# A nanobody against a cyanobacterial DUF5331 protein

The target was a DUF5331 domain-containing protein from Cyanobacteriota.

Target sequence: MNIDQLRRSLKDRWLDYYEENRAWITRLSIWVSCDGQRRPSSSFILGALSTLEPRLIDLLPLIVDLSSHPDRIVVALGLNFDPDQELAQIKQLKADTPKYLPASATPEVKPRRPAEVDEACEGRIRTDRSPRPPR

Starting nanobody, numbered sequentially along the chain: EVQLVESGGGLVQAGGSLRLSCAASGFTVSKDAMGWYRQAPGKQRVVVASILPYGLILYPDSVKGRFTISRDNAKNTVYLQMNSLKPEDTAVYYCAKYITPKGKVFPHWGQGTQVTVSS

Predicted starting complex, target first:
């Protein structure tokens, strides 16, 4: 297993998790902008993946103790992308390859309520949010 | 027994380059997480490069683009290539092997090698 193979596995597992849980993830006040990419916070992504990819579990104690900023970890792992845009691109590719088991693969219009995501990667992380979104 | 022996330090002018070597014995460098740290006088020992499982490499911003960690598995040796050296890089440089019992990270240190960058 090399780093390119690990990055691919992490991306696949993250996108599967996000797609299955999109309805509530889009409503959390965890959305940031990192190098022009709108996405959930680095801590959320790493936390979710630590339960989904066992090989990441082996890395996290080393990464955290070495004082790497979470945003740089996400970039180094190839996870700094907008999951809605990535899923839309995957859906377009799958339109050329029929599936026998339909998924809710059609992305909705962005169901987020906040106007814009907060800046994260420019040396500041906007994790200081209002209470949970309205019901 | 785990031993780490650093070499390649010395005096170099600003803008110069050095390559540090860390000869390892008692374990295989290709299988373990390794790193380079430095300690300037009166300061804490801080990481400047690490190579982790699966080949993940990390650098702090202070050295990114100037320092490169690598390993030679046949020689059981880890290297630190330091380019564009600055007087602020003056420190004792330590090679480290990471041990992670119960999720805590404990570096096992070498003896260190002095790097002095003159202006």
């Amino acid at each position: 297993m090399n780093i390119d193979q690990l990055r691919r596995s992490l991306k696949d597992r993250w996108l599967d998790y996000y797609e299955e849980n999109r309805a509530w993830i889009t409503r959390l006040s965890i959305w940031v902008s990192c190098d022009g990419q709108r996405r959930p916070s680095s801590s959320f992504i790493l936390g979710a993946l630590s339960t989904l990819e066992p090989r990441l579990i082996d890395l996290l104690p080393l990464i955290v103790d070495l004082s790497s900023h979470p945003d740089r970890i996400v970039v180094a792992l190839g996870l700094n992308f907008d999951p809605d845009q990535e899923l839309a691109q995957i859906k377009q590719l799958k339109a050329d390859t029929p599936k026998y088991l339909p998924a809710s693969a059609t992305p909705e219009v962005k169901p987020r309520r906040p106007a814009e995501v907060d800046e994260a990667c420019e040396g500041r992380i906007r994790t200081d949010r209002s209470p949970r979104p309205p019901r | 027994e785990v031993q780490l022996v650093e070499s390649g330090g010395g005096l170099v002018q600003a803008g110069g380059s050095l390559r540090l070597s860390c000869a390892a014995s008692g374990f295989t460098v290709s299988k373990d997480a390794m790193g380079w740290y430095r300690q300037a006088p009166g300061k804490q020992r801080v990481v400047v490069a690490s190579i982790l499982p699966y080949g993940l490499i990390l650098y702090p911003d202070s050295v990114k683009g100037r320092f490169t960690i690598s390993r030679d598995n046949a020689k059981n040796t880890v290297y630190l290539q330091m380019n564009s050296l600055k007087p602020e890089d003056t420190a004792v440089y330590y090679c480290a092997k990471y041990i992670t019992p119960k999720g805590k990270v404990f570096p096992h240190w070498g003896q260190g090698t002095q790097v002095t960058v003159s202006s």

All structures and binding changes described here were computed from predicted interfaces, not measured.

## CDR2 and the target's nonpolar helical surface

Under Leu56Met and Leu58Trp, the binder's predicted affinity moved upward. Met56 kept contact with target Ile3, Ile63 and Ala76 and exchanged Leu77 for Leu59, while position 58 shifted from target Ile63 to Leu66. Binder Tyr54 gained a hydrogen bond to target Asp58, although binder Asp61 lost its salt bridge to Arg72. A flexible chain and a broad ring plausibly suited this greasy surface, and both entered the working design.

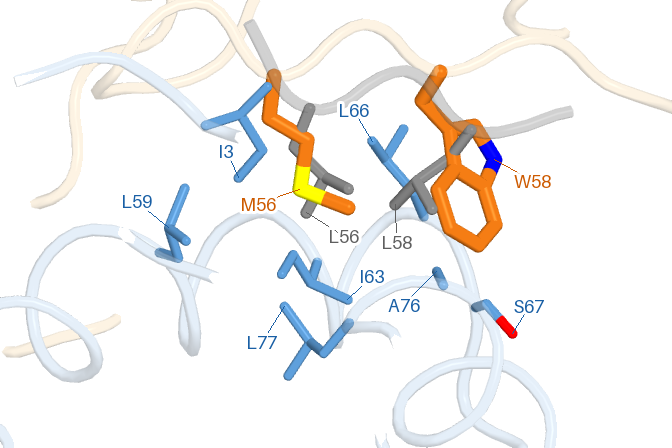
Leu56Met and Leu58Trp, with old side chains gray, new ones orange, and target residues including Ile3, Ile63 and Leu66 blue. Only one of the repeated predictions is pictured each time, with dashes for its possible hydrogen bonds; the text counts only contacts that most of the models share.

Leu52Met with Gly103Phe greatly weakened predicted binding. Leu52 had rested against target Leu59, Leu62 and Leu66, while Gly103 in CDR3 only grazed target Pro61. The candidate could not be placed reliably, so crowding by either new side chain remained a conjecture.

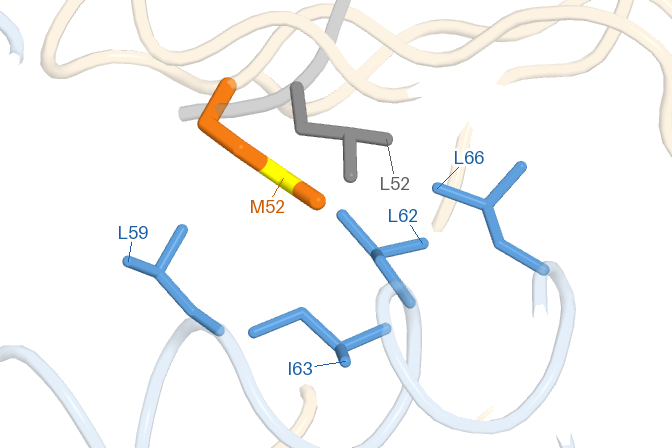
Leu52Met among target Leu59, Leu62, Ile63 and Leu66.

In the next candidate, Leu52Arg and Thr100Gly lowered modelled binding sharply, leaving no dependable structure. Arginine would bring a charge among the target's leucines, and glycine removed the side chain that had met target Leu62. Either could have been costly.

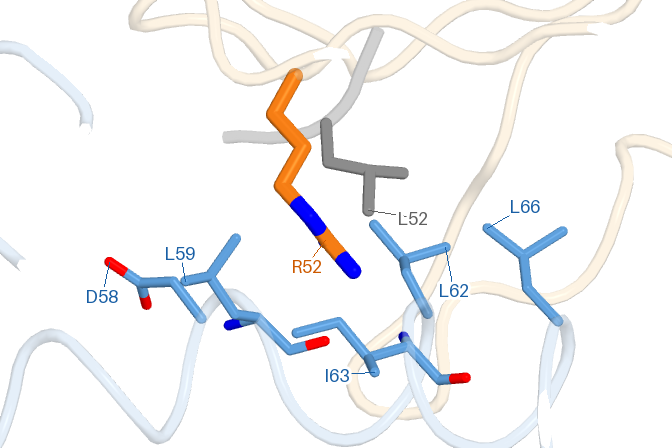
Leu52Arg overlaid on the working design's pose, near target Leu59, Leu62 and Leu66.

When Tyr54Phe and Tyr98Ile were made together, predicted binding went far down, and the binder's placement became uncertain. Phenylalanine lacked the hydroxyl that probably bonded to target Asp58, while isoleucine replaced a ring that had lain against target Leu62. The two effects could not be separated.

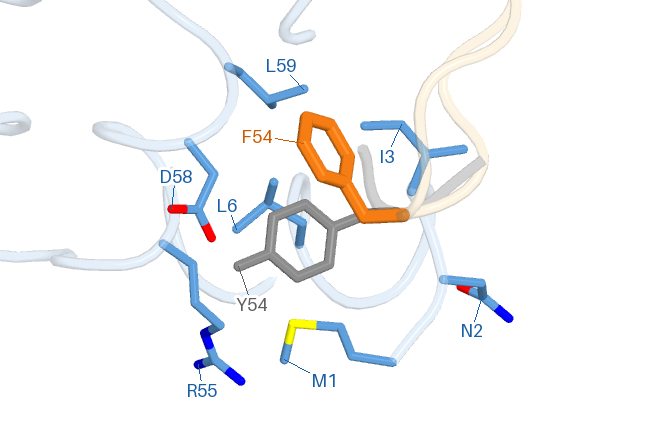
Tyr54Phe overlaid on the working design's pose, near target Met1, Leu6, Arg55 and Asp58.

Under Leu52Met and Tyr98Ile, computed affinity fell steeply. Both original residues had touched target Leu62, so the pair may have disturbed a shared patch of packing, but no trustworthy complex emerged to confirm this.

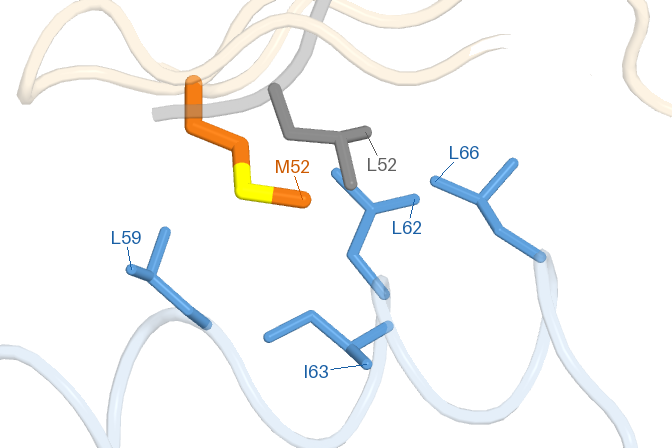
Leu52Met beside target Leu59, Leu62 and Leu66.

Leu52Val with Gly103Ser weakened predicted binding. The shorter valine retained target Leu62 but no longer reached Leu59 or Leu66, and serine, like glycine, merely brushed target Pro61. Lost packing seemed the likelier cause, and the return of binder Asp61's salt bridge did not compensate.

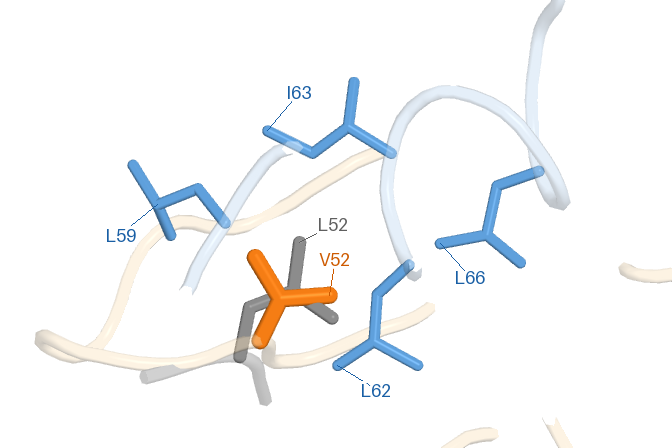
Leu52Val facing target Leu59, Leu62, Ile63 and Leu66.

Pro53Leu and the reversion Met56Leu kept modelled binding about steady. Leu53 met target Asp58, Leu59 and Leu62 just as proline had, while Leu56 gave up target Ala76. Gains elsewhere, including binder Asp61's salt bridge, may have balanced that loss. Neither change was retained.

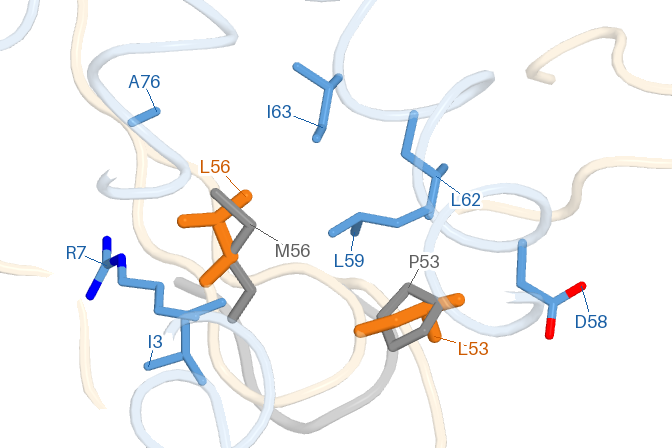
Pro53Leu and Met56Leu near target Ile3, Asp58, Leu59, Leu62 and Ile63.

With Tyr54Leu and Met56Val, expected binding went down a long way, and no arrangement was convincing. Tyr54 had lain against target Met1, Leu6 and Arg55 while hydrogen-bonding to Asp58. Leucine offered neither ring nor hydroxyl, and valine presumably lacked methionine's reach.

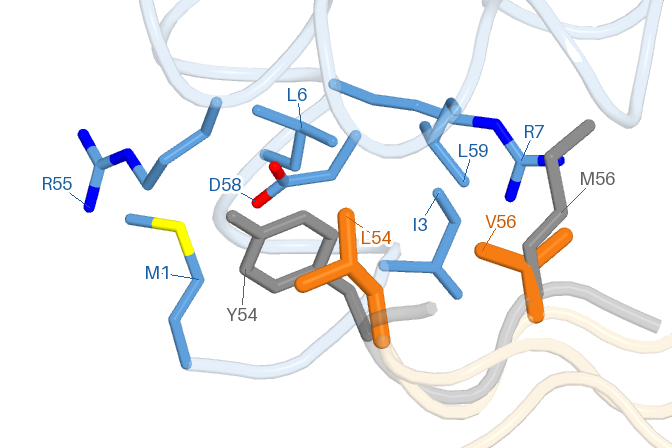
Tyr54Leu and Met56Val overlaid on the working design's pose, near target Met1, Ile3, Asp58 and Leu59.

## Around target Leu62, Asp65 and Leu66

Under Tyr98Phe and Pro107Lys, predicted affinity rose. Phe98 still rested on target Leu62, which suggested that the hydroxyl was dispensable. Pro107 had made no lasting contact, whereas lysine's long, positively charged side chain formed a salt bridge with target Asp65. That pairing offered a plausible explanation, although neither change was tested alone. Both joined the working design.

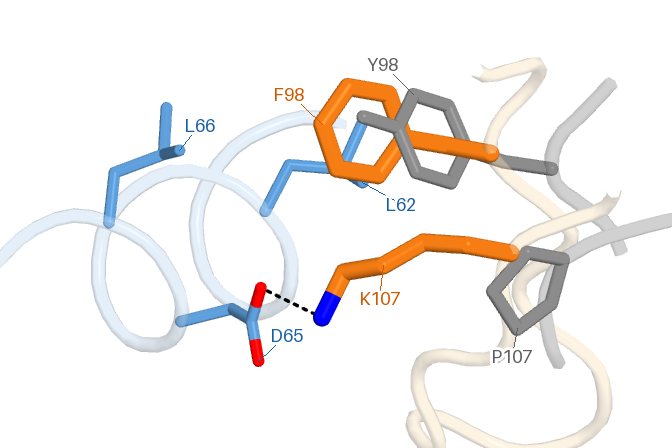
Tyr98Phe and Pro107Lys beside target Leu62, Asp65 and Leu66.

Trp58Arg with Phe98Gly severely weakened computed binding, and the binder found no reliable position. Trp58 had leaned on target Leu66 and Arg72, so arginine may have met charge repulsion there. Glycine also removed the ring covering target Leu62.

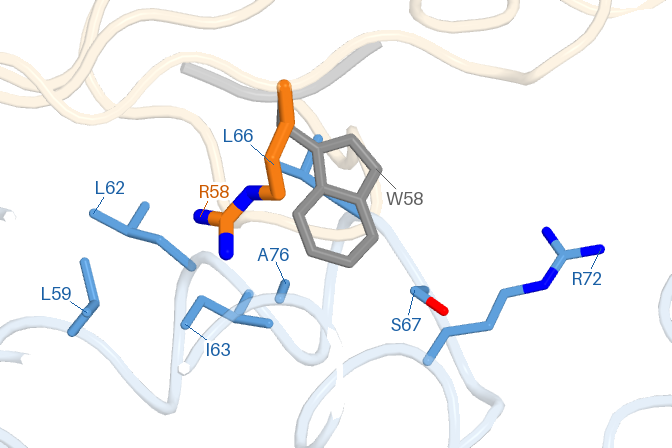
Trp58Arg overlaid on the working design's pose, near target Ile63, Leu66 and Arg72.

Pro53Leu and Phe98Glu lowered predicted binding drastically, with no credible complex to inspect. Both positions had contacted target Leu62. Because Leu53 had been tolerated in an earlier pairing, suspicion fell on glutamate, whose charge would be costly to bury against a leucine.

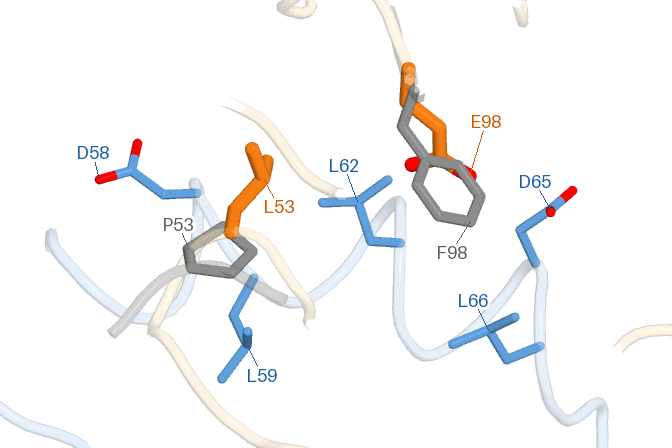
Pro53Leu and Phe98Glu overlaid on the working design's pose, near target Leu59, Leu62 and Asp65.

When Ala33Lys in CDR1 accompanied Trp58Tyr, modelled binding dropped steeply. Alanine had only skimmed target Leu62, whereas lysine pressed against it, probably bringing charge into nonpolar surroundings. Tyr58 kept target Leu66 but lost the larger ring's contact with Arg72.

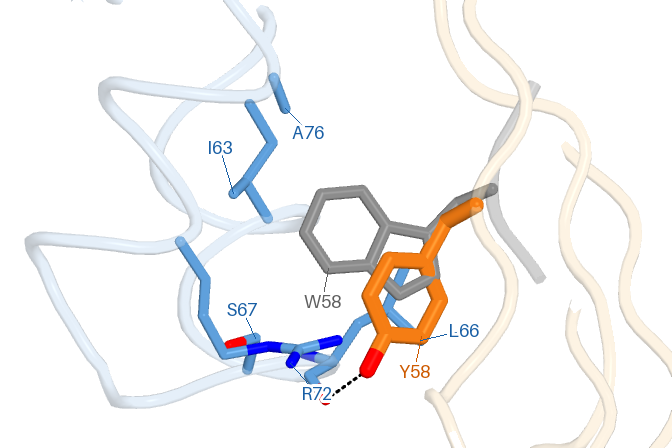
Trp58Tyr near target Ile63, Leu66 and Arg72.

Under Met56Val and Trp58Tyr, computed affinity moved downward. Val56 held target Ile3 and Leu59 but fell short of Ile63, Ala76 and Leu77. Tyr58 lost target Arg72 and gained a hydrogen bond to the backbone of Leu66, apparently too little to repay the reduced packing.

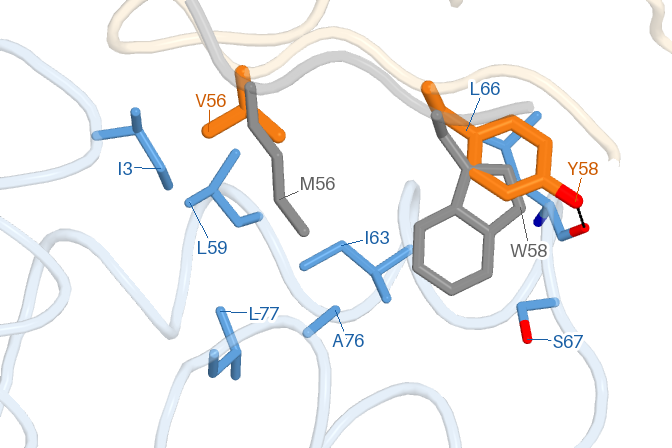
Met56Val and Trp58Tyr among target Ile3, Ile63, Leu66, Ala76 and Leu77.

## From the target's amino terminus across the helices

Tyr54Leu with Phe98Ile greatly weakened predicted binding. Leu54 preserved the backbone hydrogen bond to target Ile3, which needed no particular side chain, but lost the bond to Asp58 and the contact with Arg55. Ile98 still touched target Leu62. The losses at position 54 probably mattered, though isoleucine may also have fitted less well than a flat ring.

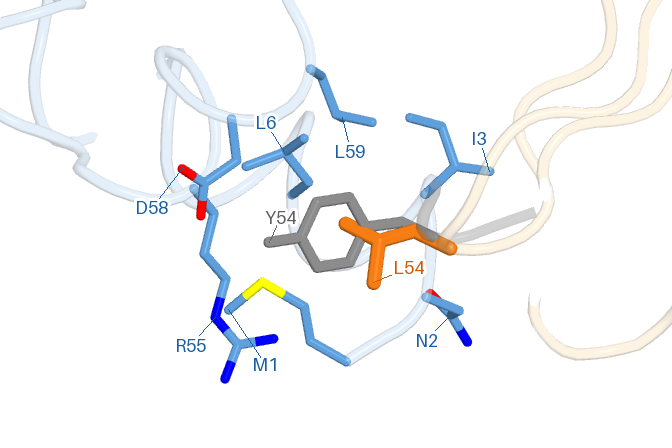
Tyr54Leu beside target Met1, Ile3, Arg55 and Asp58.

Trp58Met and Phe98Leu lowered expected binding. Met58 kept target Leu66 and traded Arg72 for Ile63, while Leu98 stayed on target Leu62. The contacts alone did not explain the decline, though aromatic rings may have covered this surface more fully.

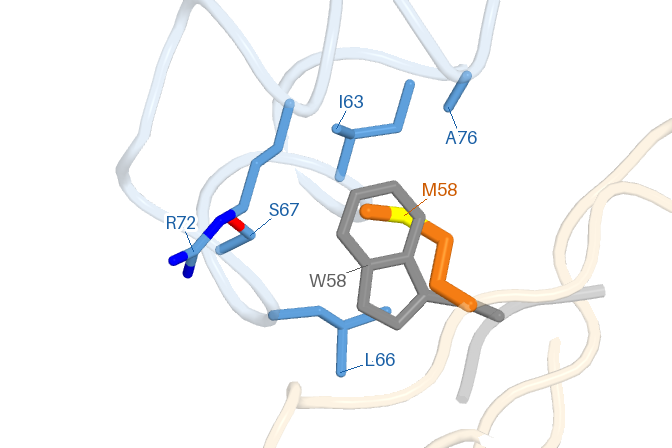
Trp58Met near target Ile63, Leu66 and Arg72.

With Tyr54Asp and Val105Ile, predicted binding went far down, leaving the geometry unresolved. Aspartate removed the ring and would set a negative charge near target Asp58. Val105 had touched target Pro61, Leu62 and Asp65, and whether isoleucine fitted there remained unknown.

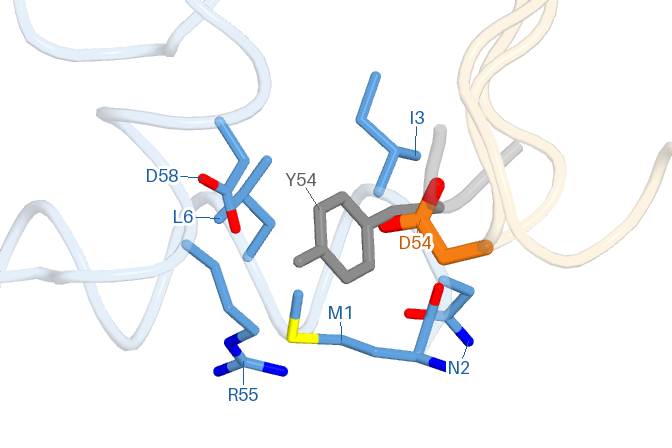
Tyr54Asp among target Met1, Leu6, Arg55 and Asp58.

Under Pro53Thr and Met56Trp, modelled affinity declined. Threonine only grazed target Leu59 and Leu62, where proline had sat closely, and binder Val105 lost Leu62. Trp56 reached the same target residues as methionine, so its bulk seemingly did not offset the looser packing nearby.

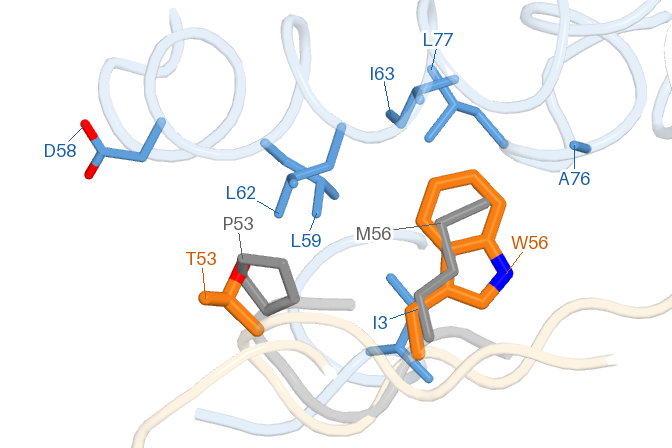
Pro53Thr and Met56Trp near target Ile3, Leu59, Leu62 and Ala76.

## The margins of CDR1 and CDR2

Asp32Asn with Tyr59Gln improved predicted binding. Neither binder position made a sustained target contact before or after. Binder Pro53 gained contact with target Asp58, but the contacts offered no clear explanation. Both changes were carried forward.

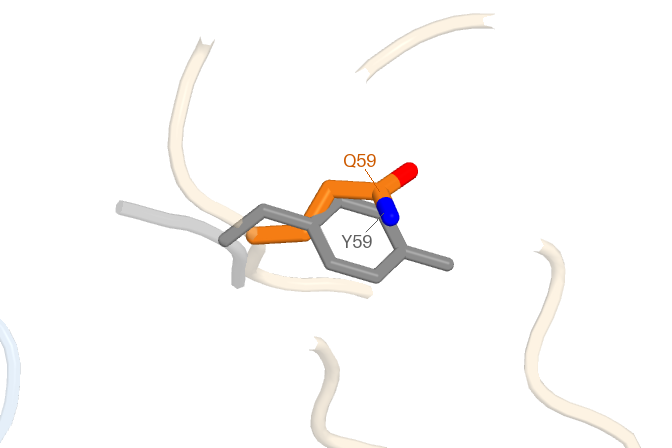
Tyr59Gln, with no target residue near enough to be drawn.

## The interface as a whole

That candidate was the best overall, combining Asp32Asn, Leu56Met, Leu58Trp, Tyr59Gln, Tyr98Phe and Pro107Lys. It was predicted to bind far better than the starting nanobody, with moderate confidence in its interface.

Final sequence: EVQLVESGGGLVQAGGSLRLSCAASGFTVSKNAMGWYRQAPGKQRVVVASILPYGMIWQPDSVKGRFTISRDNAKNTVYLQMNSLKPEDTAVYYCAKFITPKGKVFKHWGQGTQVTVSS

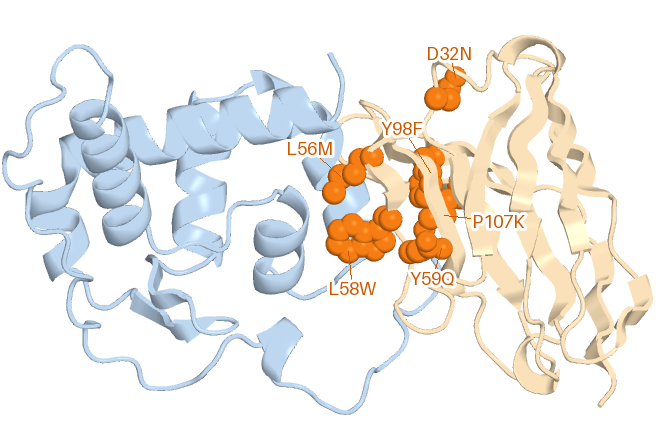
The final complex, with the target pale blue, the binder pale orange and side chains differing from the start as orange spheres.

The predictions favored close nonpolar cover of target Leu59, Leu62, Ile63 and Leu66, supplied chiefly by CDR2: leucine at binder position 52, proline or possibly leucine at 53, a long flexible chain at 56 and tryptophan at 58, supported by an aromatic ring at 98 in CDR3. Beside that patch, they favored binder Tyr54, whose ring met the target's amino-terminal residues and which hydrogen-bonded to Asp58, and binder Lys107 opposite target Asp65.

Because changes came in pairs, these individual preferences remained inferences. The predictions argued against charges at binder positions 33, 52, 54, 58 and 98, against replacing Leu52 or shortening Met56 to valine, and against giving up the rings at 54, 58 and 98.